The starting design is a nanobody that sits with all three of its CDR loops against a mostly helical patch of its target, a CdiI immunity protein domain-containing protein from an unclassified Amycolatopsis. Every structure and binding effect described here is computed, not measured.

Target sequence: MPMSRHFEDFLTAYCAAEEDLTDTAKILRQHPDSELAQRVRAEIDTVISDRLLTLDDARRLMSRTFRTPAEAAEWLAARRVEWFGP

Starting nanobody: QVQLQESGGGLVQAGGSLRLSCTASGRNLLNYTIGWFRQAPGKEREFVATVHLFFGITDYADSVKGRFTISRDNAKNTVYLQMNSLKPEDTAVYYCAAKRYSPERDPSTYDYWGQGTQVTVSS

Predicted structure:
Amino acid sequence: MPMSRHFEDFLTAYCAAEEDLTDTAKILRQHPDSELAQRVRAEIDTVISDRLLTLDDARRLMSRTFRTPAEAAEWLAARRVEWFGP
Amino acid sequence: QVQLQESGGGLVQAGGSLRLSCTASGRNLLNYTIGWFRQAPGKEREFVATVHLFFGITDYADSVKGRFTISRDNAKNTVYLQMNSLKPEDTAVYYCAAKRYSPERDPSTYDYWGQGTQVTVSS
């Protein structure tokens, strides 16, 4: 199952290489009950575990380059902890 | 860069309604907050309402709460301000403005501004 369009939009708008990820973490933590925060939280574990963030998607959506799909998943897992806690 | 264009201003009788539009263009618009501000002659620019384009979080000045509604149509990159139960005190030039990330009421935190649209509410 591919990533949802909403999750892709989140990656492009808030996780691109040019963005300040501390601002992303702040807005998610300030608005945990917002529809989008809830949808990102609901999908992100599947995106990580199923390796849905491909190398091409990382480049296309975020302008980020990773060496392996595992590296991309590990990067996203670190962000999940910053955004939502363990 | 973000460019903003307001429309929908005009003359309206007290108690009437008006809808303003703010059309945005630029890259990564979804990480922006769009705000409406207004400035009456001889006064400072004041906060009216904000909406975050991705999160949908809204905020309103106490003076307009319950009368004004801010909304967005992301497919059209447009933010609307529906103004109901208008009063002569609402007469002002209305500006839309944009800043990245968190909503703020302070106009000095906004980086991009439209040219403004006049709203005049007659008695």

Residues are numbered sequentially along each chain, not by an antibody scheme. The binder's Asn31, His52, Phe54, Phe55 and Tyr101 gather around the target's Tyr14. Nearby, an acidic target loop presents Glu18, Glu19 and Asp20, and the binder's Arg27 and Arg100 form salt bridges with the two glutamates. Each variant is made from the current lead, the best design so far, and compared with it.

What happens if we change the binder's His52 to Glu and Tyr101 to Phe? The variant scores below the starting design. In CDR2, His52 hydrogen-bonds to target Tyr14 and rests against both it and Ile27. In CDR3, Tyr101 lies against target Tyr14 and Asp23 and hydrogen-bonds to Glu19 and the backbone of Asp20. The variant cannot be placed reliably, but losing a hydroxyl and adding negative charge near an acidic surface are both plausible costs.

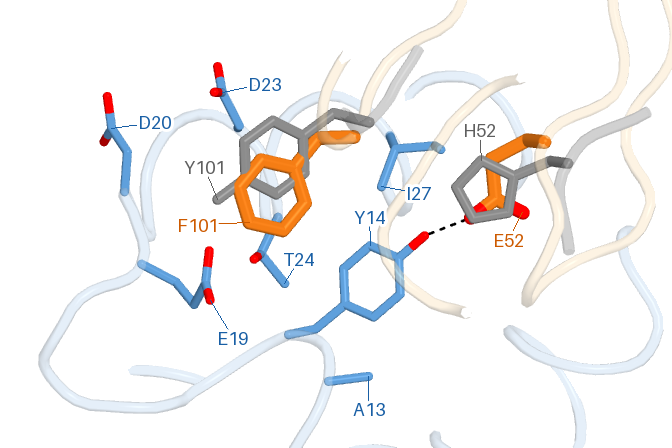
Tyr101 to Phe and His52 to Glu, with old side chains in gray, new ones in orange, and target residues including Tyr14, Glu19 and Ile27 in blue. Only one of the repeated predictions is pictured each time, with dashes for its possible hydrogen bonds; the text goes by what most predictions agree on, which may be fewer bonds.

How about Leu30 to Tyr with Ser102 to Thr? The predicted effect is negative. Leu30, in CDR1, leans on target Asp9, while Ser102, in CDR3, only grazes target Ile27 and Gln30. Both replacements add bulk, but no dependable complex emerges, and the old contacts do not explain the decline.

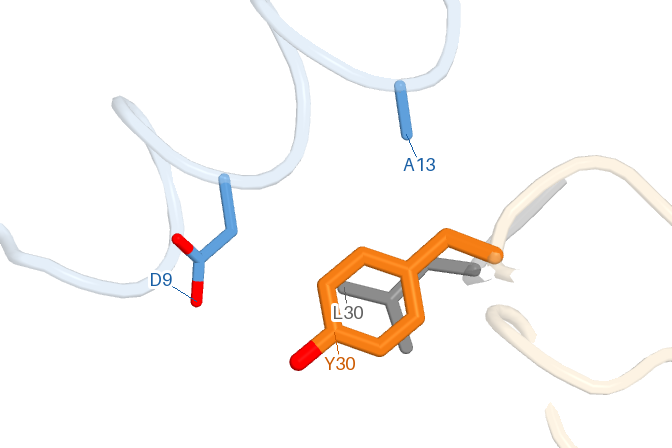
Leu30 to Tyr beside target Asp9 and Ala13.

Suppose we change Leu30 to Ile and Phe55 to Ala? The modelled interface deteriorates. Phe55, in CDR2, fits among the target's Tyr14, Ile27, Leu28 and Leu36, a hydrophobic surface that a methyl group could hardly cover. That loss seems likelier to matter than reshaping the side chain beside target Asp9, though the new arrangement is uncertain.

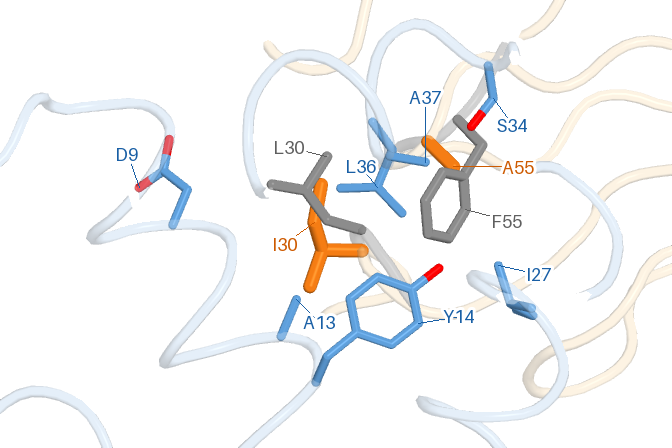
Phe55 to Ala and Leu30 to Ile, with target Asp9, Tyr14, Ile27 and Leu36.

What would you expect from Phe55 to Asp and Tyr101 to Trp? This pair is computed to be unfavorable. With no trustworthy placement, we reason from the old contacts. Aspartate would bring a charge into the hydrophobic patch, where shedding its water is costly, and tryptophan is larger than tyrosine and has no hydroxyl to offer the acidic loop.

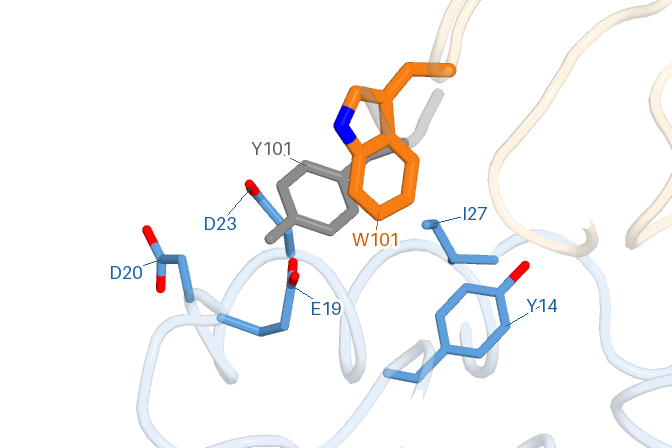
Tyr101 to Trp near target Tyr14, Glu19, Asp20 and Asp23.

And Ile57 to Leu together with Tyr101 to Asp? The modelled interaction gets weaker, and the binder's position is left in doubt. Ile57, in CDR2, touches target His31, and leucine keeps its hydrophobic character. Aspartate at 101 is the more drastic replacement, since it removes a ring and would probably be repelled by target Glu19, Asp20 and Asp23.

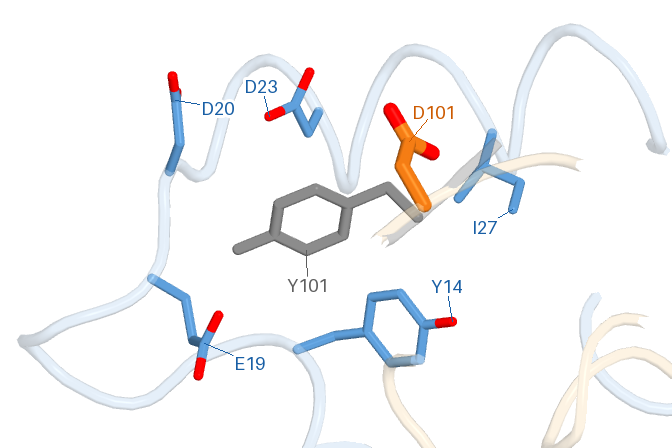
Tyr101 to Asp, laid onto the earlier design's pose, with target Tyr14, Glu19, Asp20 and Asp23.

Where do His52 to Tyr and Tyr101 to Phe take us? They score below the starting design, which remains the current lead. The new contacts cannot be read with confidence. A larger ring at 52 may crowd target Tyr14, and phenylalanine at 101 can make no side-chain hydrogen bonds to the acidic loop.

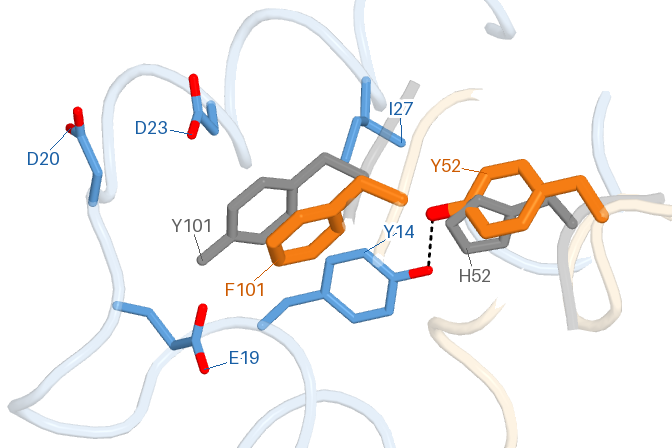
Tyr101 to Phe and His52 to Tyr around target Tyr14, Glu19, Asp20 and Ile27.

What if we change His52 to Asn and Phe54 to Gly? The modelled interface improves, and this variant becomes the current lead. Asn52 keeps the hydrogen bond to target Tyr14 without histidine's packing against Tyr14 and Ile27. Where Phe54 covers target Asp9, Phe10 and Tyr14, glycine only brushes Tyr14 and Leu36. Elsewhere, the backbone of binder Leu30 gains a hydrogen bond to target Tyr14, and binder Phe55 reaches target Ser34. Perhaps smaller residues let the loops settle differently, but neither replacement can be credited alone.

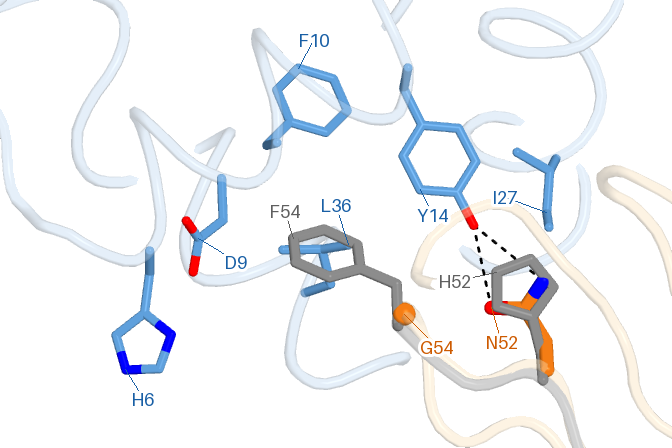
Phe54 to Gly and His52 to Asn, with target Asp9, Phe10, Tyr14 and Ile27.

How do Leu30 to Phe and Asn31 to Asp fare? The predicted effect is strongly negative, with no reliable fit. Leu30 contacts target Asp9 and, through its backbone, Tyr14. Its neighbor Asn31 nestles against target Ala13 and Tyr14 and hydrogen-bonds to the Ala13 backbone and to Glu19. Aspartate has nearly the same shape but lacks the amide donor and would face a like charge, which makes it a reasonable suspect.

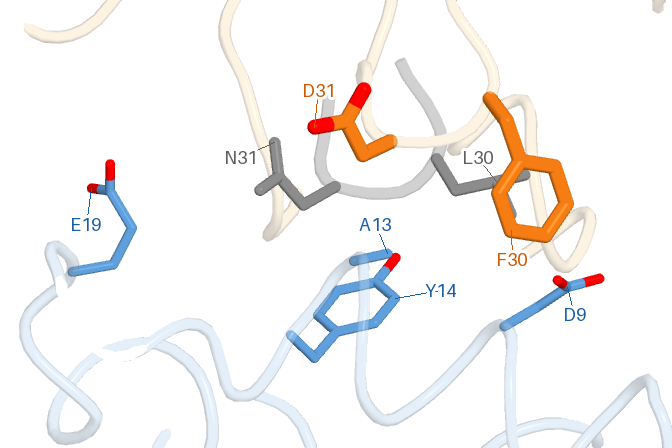
Leu30 to Phe and Asn31 to Asp beside target Asp9, Ala13, Tyr14 and Glu19.

What about Asn52 to Ile with Tyr101 to Asn? The variant scores far below the current lead, and its geometry is unresolved. An isoleucine side chain cannot keep the hydrogen bond to target Tyr14. Asparagine at 101 is polar, but probably too short to reach the acidic loop while also covering target Tyr14 and Asp23.

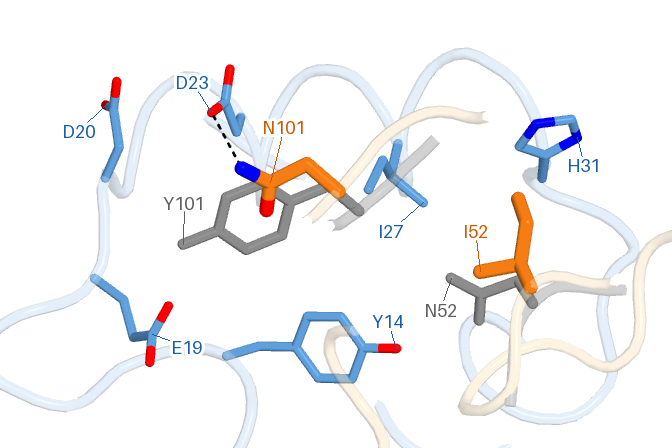
Tyr101 to Asn and Asn52 to Ile, with target Tyr14, Glu19, Asp23 and Ile27.

What comes of Leu30 to Phe paired with Gly54 to Phe? The modelled interaction gets stronger, and both replacements are carried forward. The restored Phe54 spreads over target His6, Asp9, Phe10 and Tyr14, a helical surface that glycine leaves mostly uncovered. Phe30 stays against target Asp9, although the backbone hydrogen bond to Tyr14 is lost. Binder Phe55 picks up target Phe10 and trades its packing against Ser34 for a backbone hydrogen bond, while binder Ile57 now touches that serine.

Glycine at 54 is therefore not needed for a better prediction. Phe30 is also acceptable here, which adds to the suspicion against Asp31 in the earlier pairing.

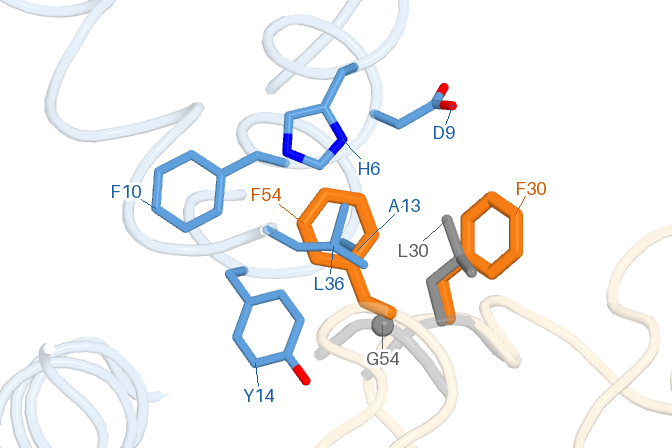
Gly54 to Phe and Leu30 to Phe near target His6, Asp9, Phe10 and Tyr14.

What do Pro107 to Ala and Asp111 to Glu do? They are computed to be favorable, and both join the current lead. Neither CDR3 position has a consistent contact with the target before or after, and binder Phe55 loses its backbone hydrogen bond to target Ser34. The contacts do not explain this gain; an effect on loop shape or flexibility is only a guess.

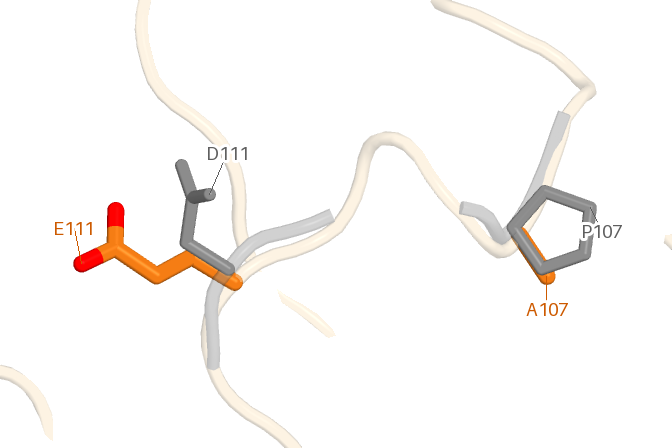
Pro107 to Ala and Asp111 to Glu, with no target residue close enough to be drawn.

Suppose we change Phe54 to Tyr and Ile57 to Val? The modelled interface deteriorates sharply, leaving no credible placement. Tyrosine adds a hydroxyl to a ring lying against target His6, Asp9, Phe10 and Tyr14, where a polar tip may be hard to accommodate. Valine shortens a side chain that now touches target Ile27, His31 and Ser34. Either could contribute.

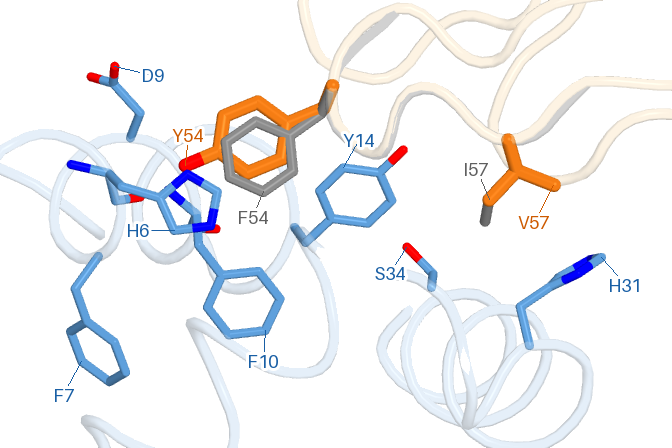
Phe54 to Tyr and Ile57 to Val, laid onto the earlier design's pose, with target His6, Phe10, Tyr14 and His31.

How would you judge Phe30 to Ile with Tyr101 to Gly? The modelled interaction gets much weaker. In the current lead, Phe30 lies across target Asp9 and Ala13, which a branched side chain may cover less well. Glycine removes both the ring and the hydroxyl at 101, probably the greater loss, though there is no firm structure to confirm it.

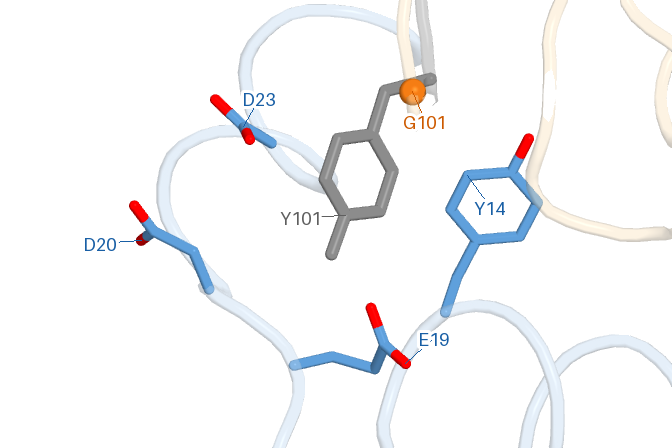
Tyr101 to Gly beside target Tyr14, Glu19, Asp20 and Asp23.

And if we change Asn31 to Thr and Gly56 to Ile? This is computed to be highly unfavorable, and how the variant sits is unclear. Threonine may be too short to bridge the target's Ala13 backbone and Glu19 as asparagine does. Gly56 only skims target Leu36, but a bulky, branched residue there could clash or distort CDR2.

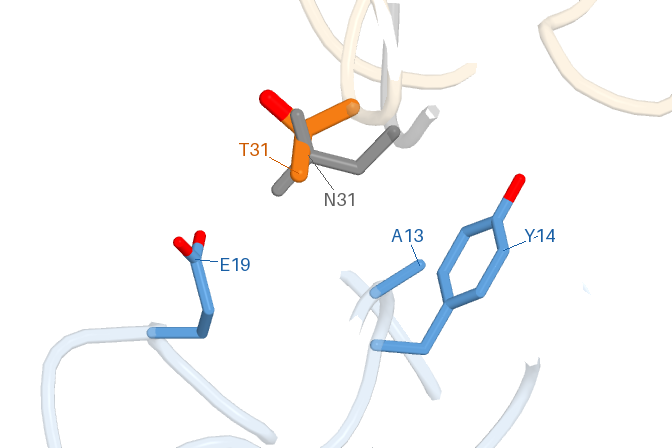
Asn31 to Thr near target Ala13, Tyr14 and Glu19.

What follows from Phe55 to Tyr and Tyr101 to His? The variant scores far below the current lead, with no convincing orientation on the target. Phe55 is by now surrounded by target Phe10, Tyr14, Ile27, Leu28, Leu36 and Ala37, where a hydroxyl might find neither room nor a partner. Histidine at 101 can form hydrogen bonds, but may not reach target Glu19 and the Asp20 backbone.

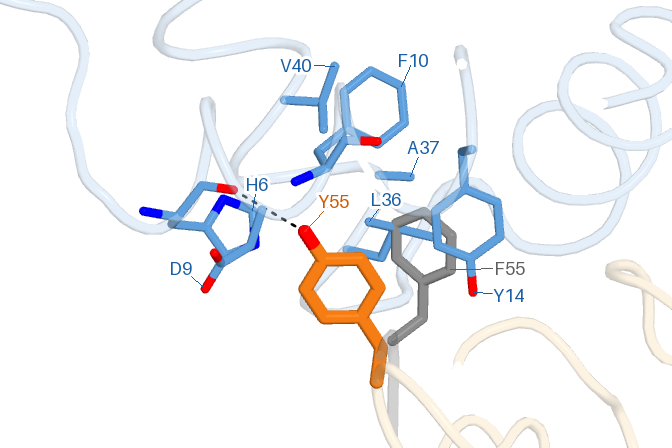
Phe55 to Tyr among target Phe10, Tyr14, Leu36, Ala37 and Val40.

How do Asn31 to Gln and Phe54 to Tyr turn out? The predicted effect is negative, and large. The longer Gln31 still touches target Ala13 and hydrogen-bonds to Glu19, but loses the bond to the Ala13 backbone and the contact with Tyr14. Tyr54 hydrogen-bonds to the target's His6 backbone and rests on Phe10, Tyr14 and Leu36, leaving Asp9. Binder Asn28 gains contact with target Ala13 as binder Phe30 loses it, Ile57 parts from target Ser34, and Tyr101 loses its bond to the target's Asp20 backbone. The new hydrogen bond apparently cannot pay for disturbances across all three loops.

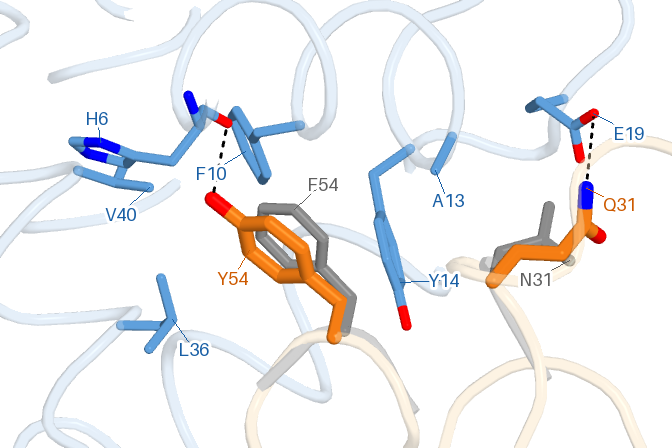
Phe54 to Tyr and Asn31 to Gln, with target His6, Phe10, Ala13, Tyr14 and Glu19.

The best design overall carries Leu30 to Phe, His52 to Asn, Pro107 to Ala and Asp111 to Glu. It scores far above the starting design, and its interface is predicted with confidence.

Final nanobody: QVQLQESGGGLVQAGGSLRLSCTASGRNLFNYTIGWFRQAPGKEREFVATVNLFFGITDYADSVKGRFTISRDNAKNTVYLQMNSLKPEDTAVYYCAAKRYSPERDASTYEYWGQGTQVTVSS

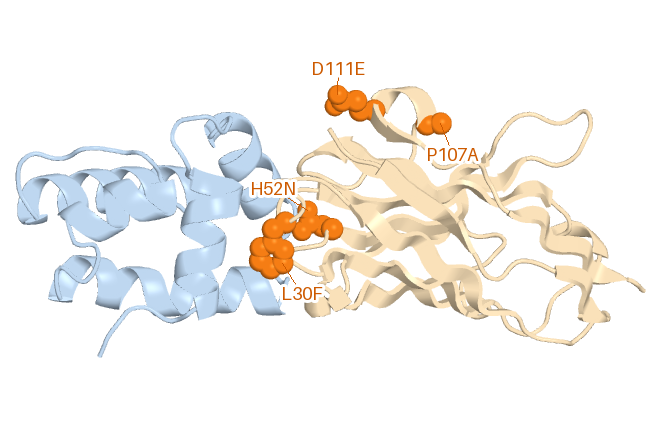
The whole final complex, with the target in pale blue, the binder in pale orange, and side chains that differ from the start as orange spheres.

So what does this target want from a binder? The predictions favor hydrophobic side chains on its helices: phenylalanines at binder positions 54 and 55 around target Phe10 and Tyr14, flanked by the binder's Phe30 and Ile57. They favor compact amides at 31, bridging the target's Ala13 backbone and Glu19, and at 52, hydrogen-bonding to target Tyr14. At the acidic loop, the best model keeps the salt bridge from binder Arg100 and both the ring and the hydroxyl of Tyr101. The binder's Ala107 and Glu111 are favored as a pair, for reasons the contacts do not reveal.

Because replacements always come in pairs here, individual blame remains an inference. Still, the predictions argue against placing negative charge by the acidic loop or in the hydrophobic patch, adding a hydroxyl to Phe54 or Phe55, shrinking Phe55, putting a bulky residue at 52, or exchanging Asn31 or Tyr101 even for close chemical relatives.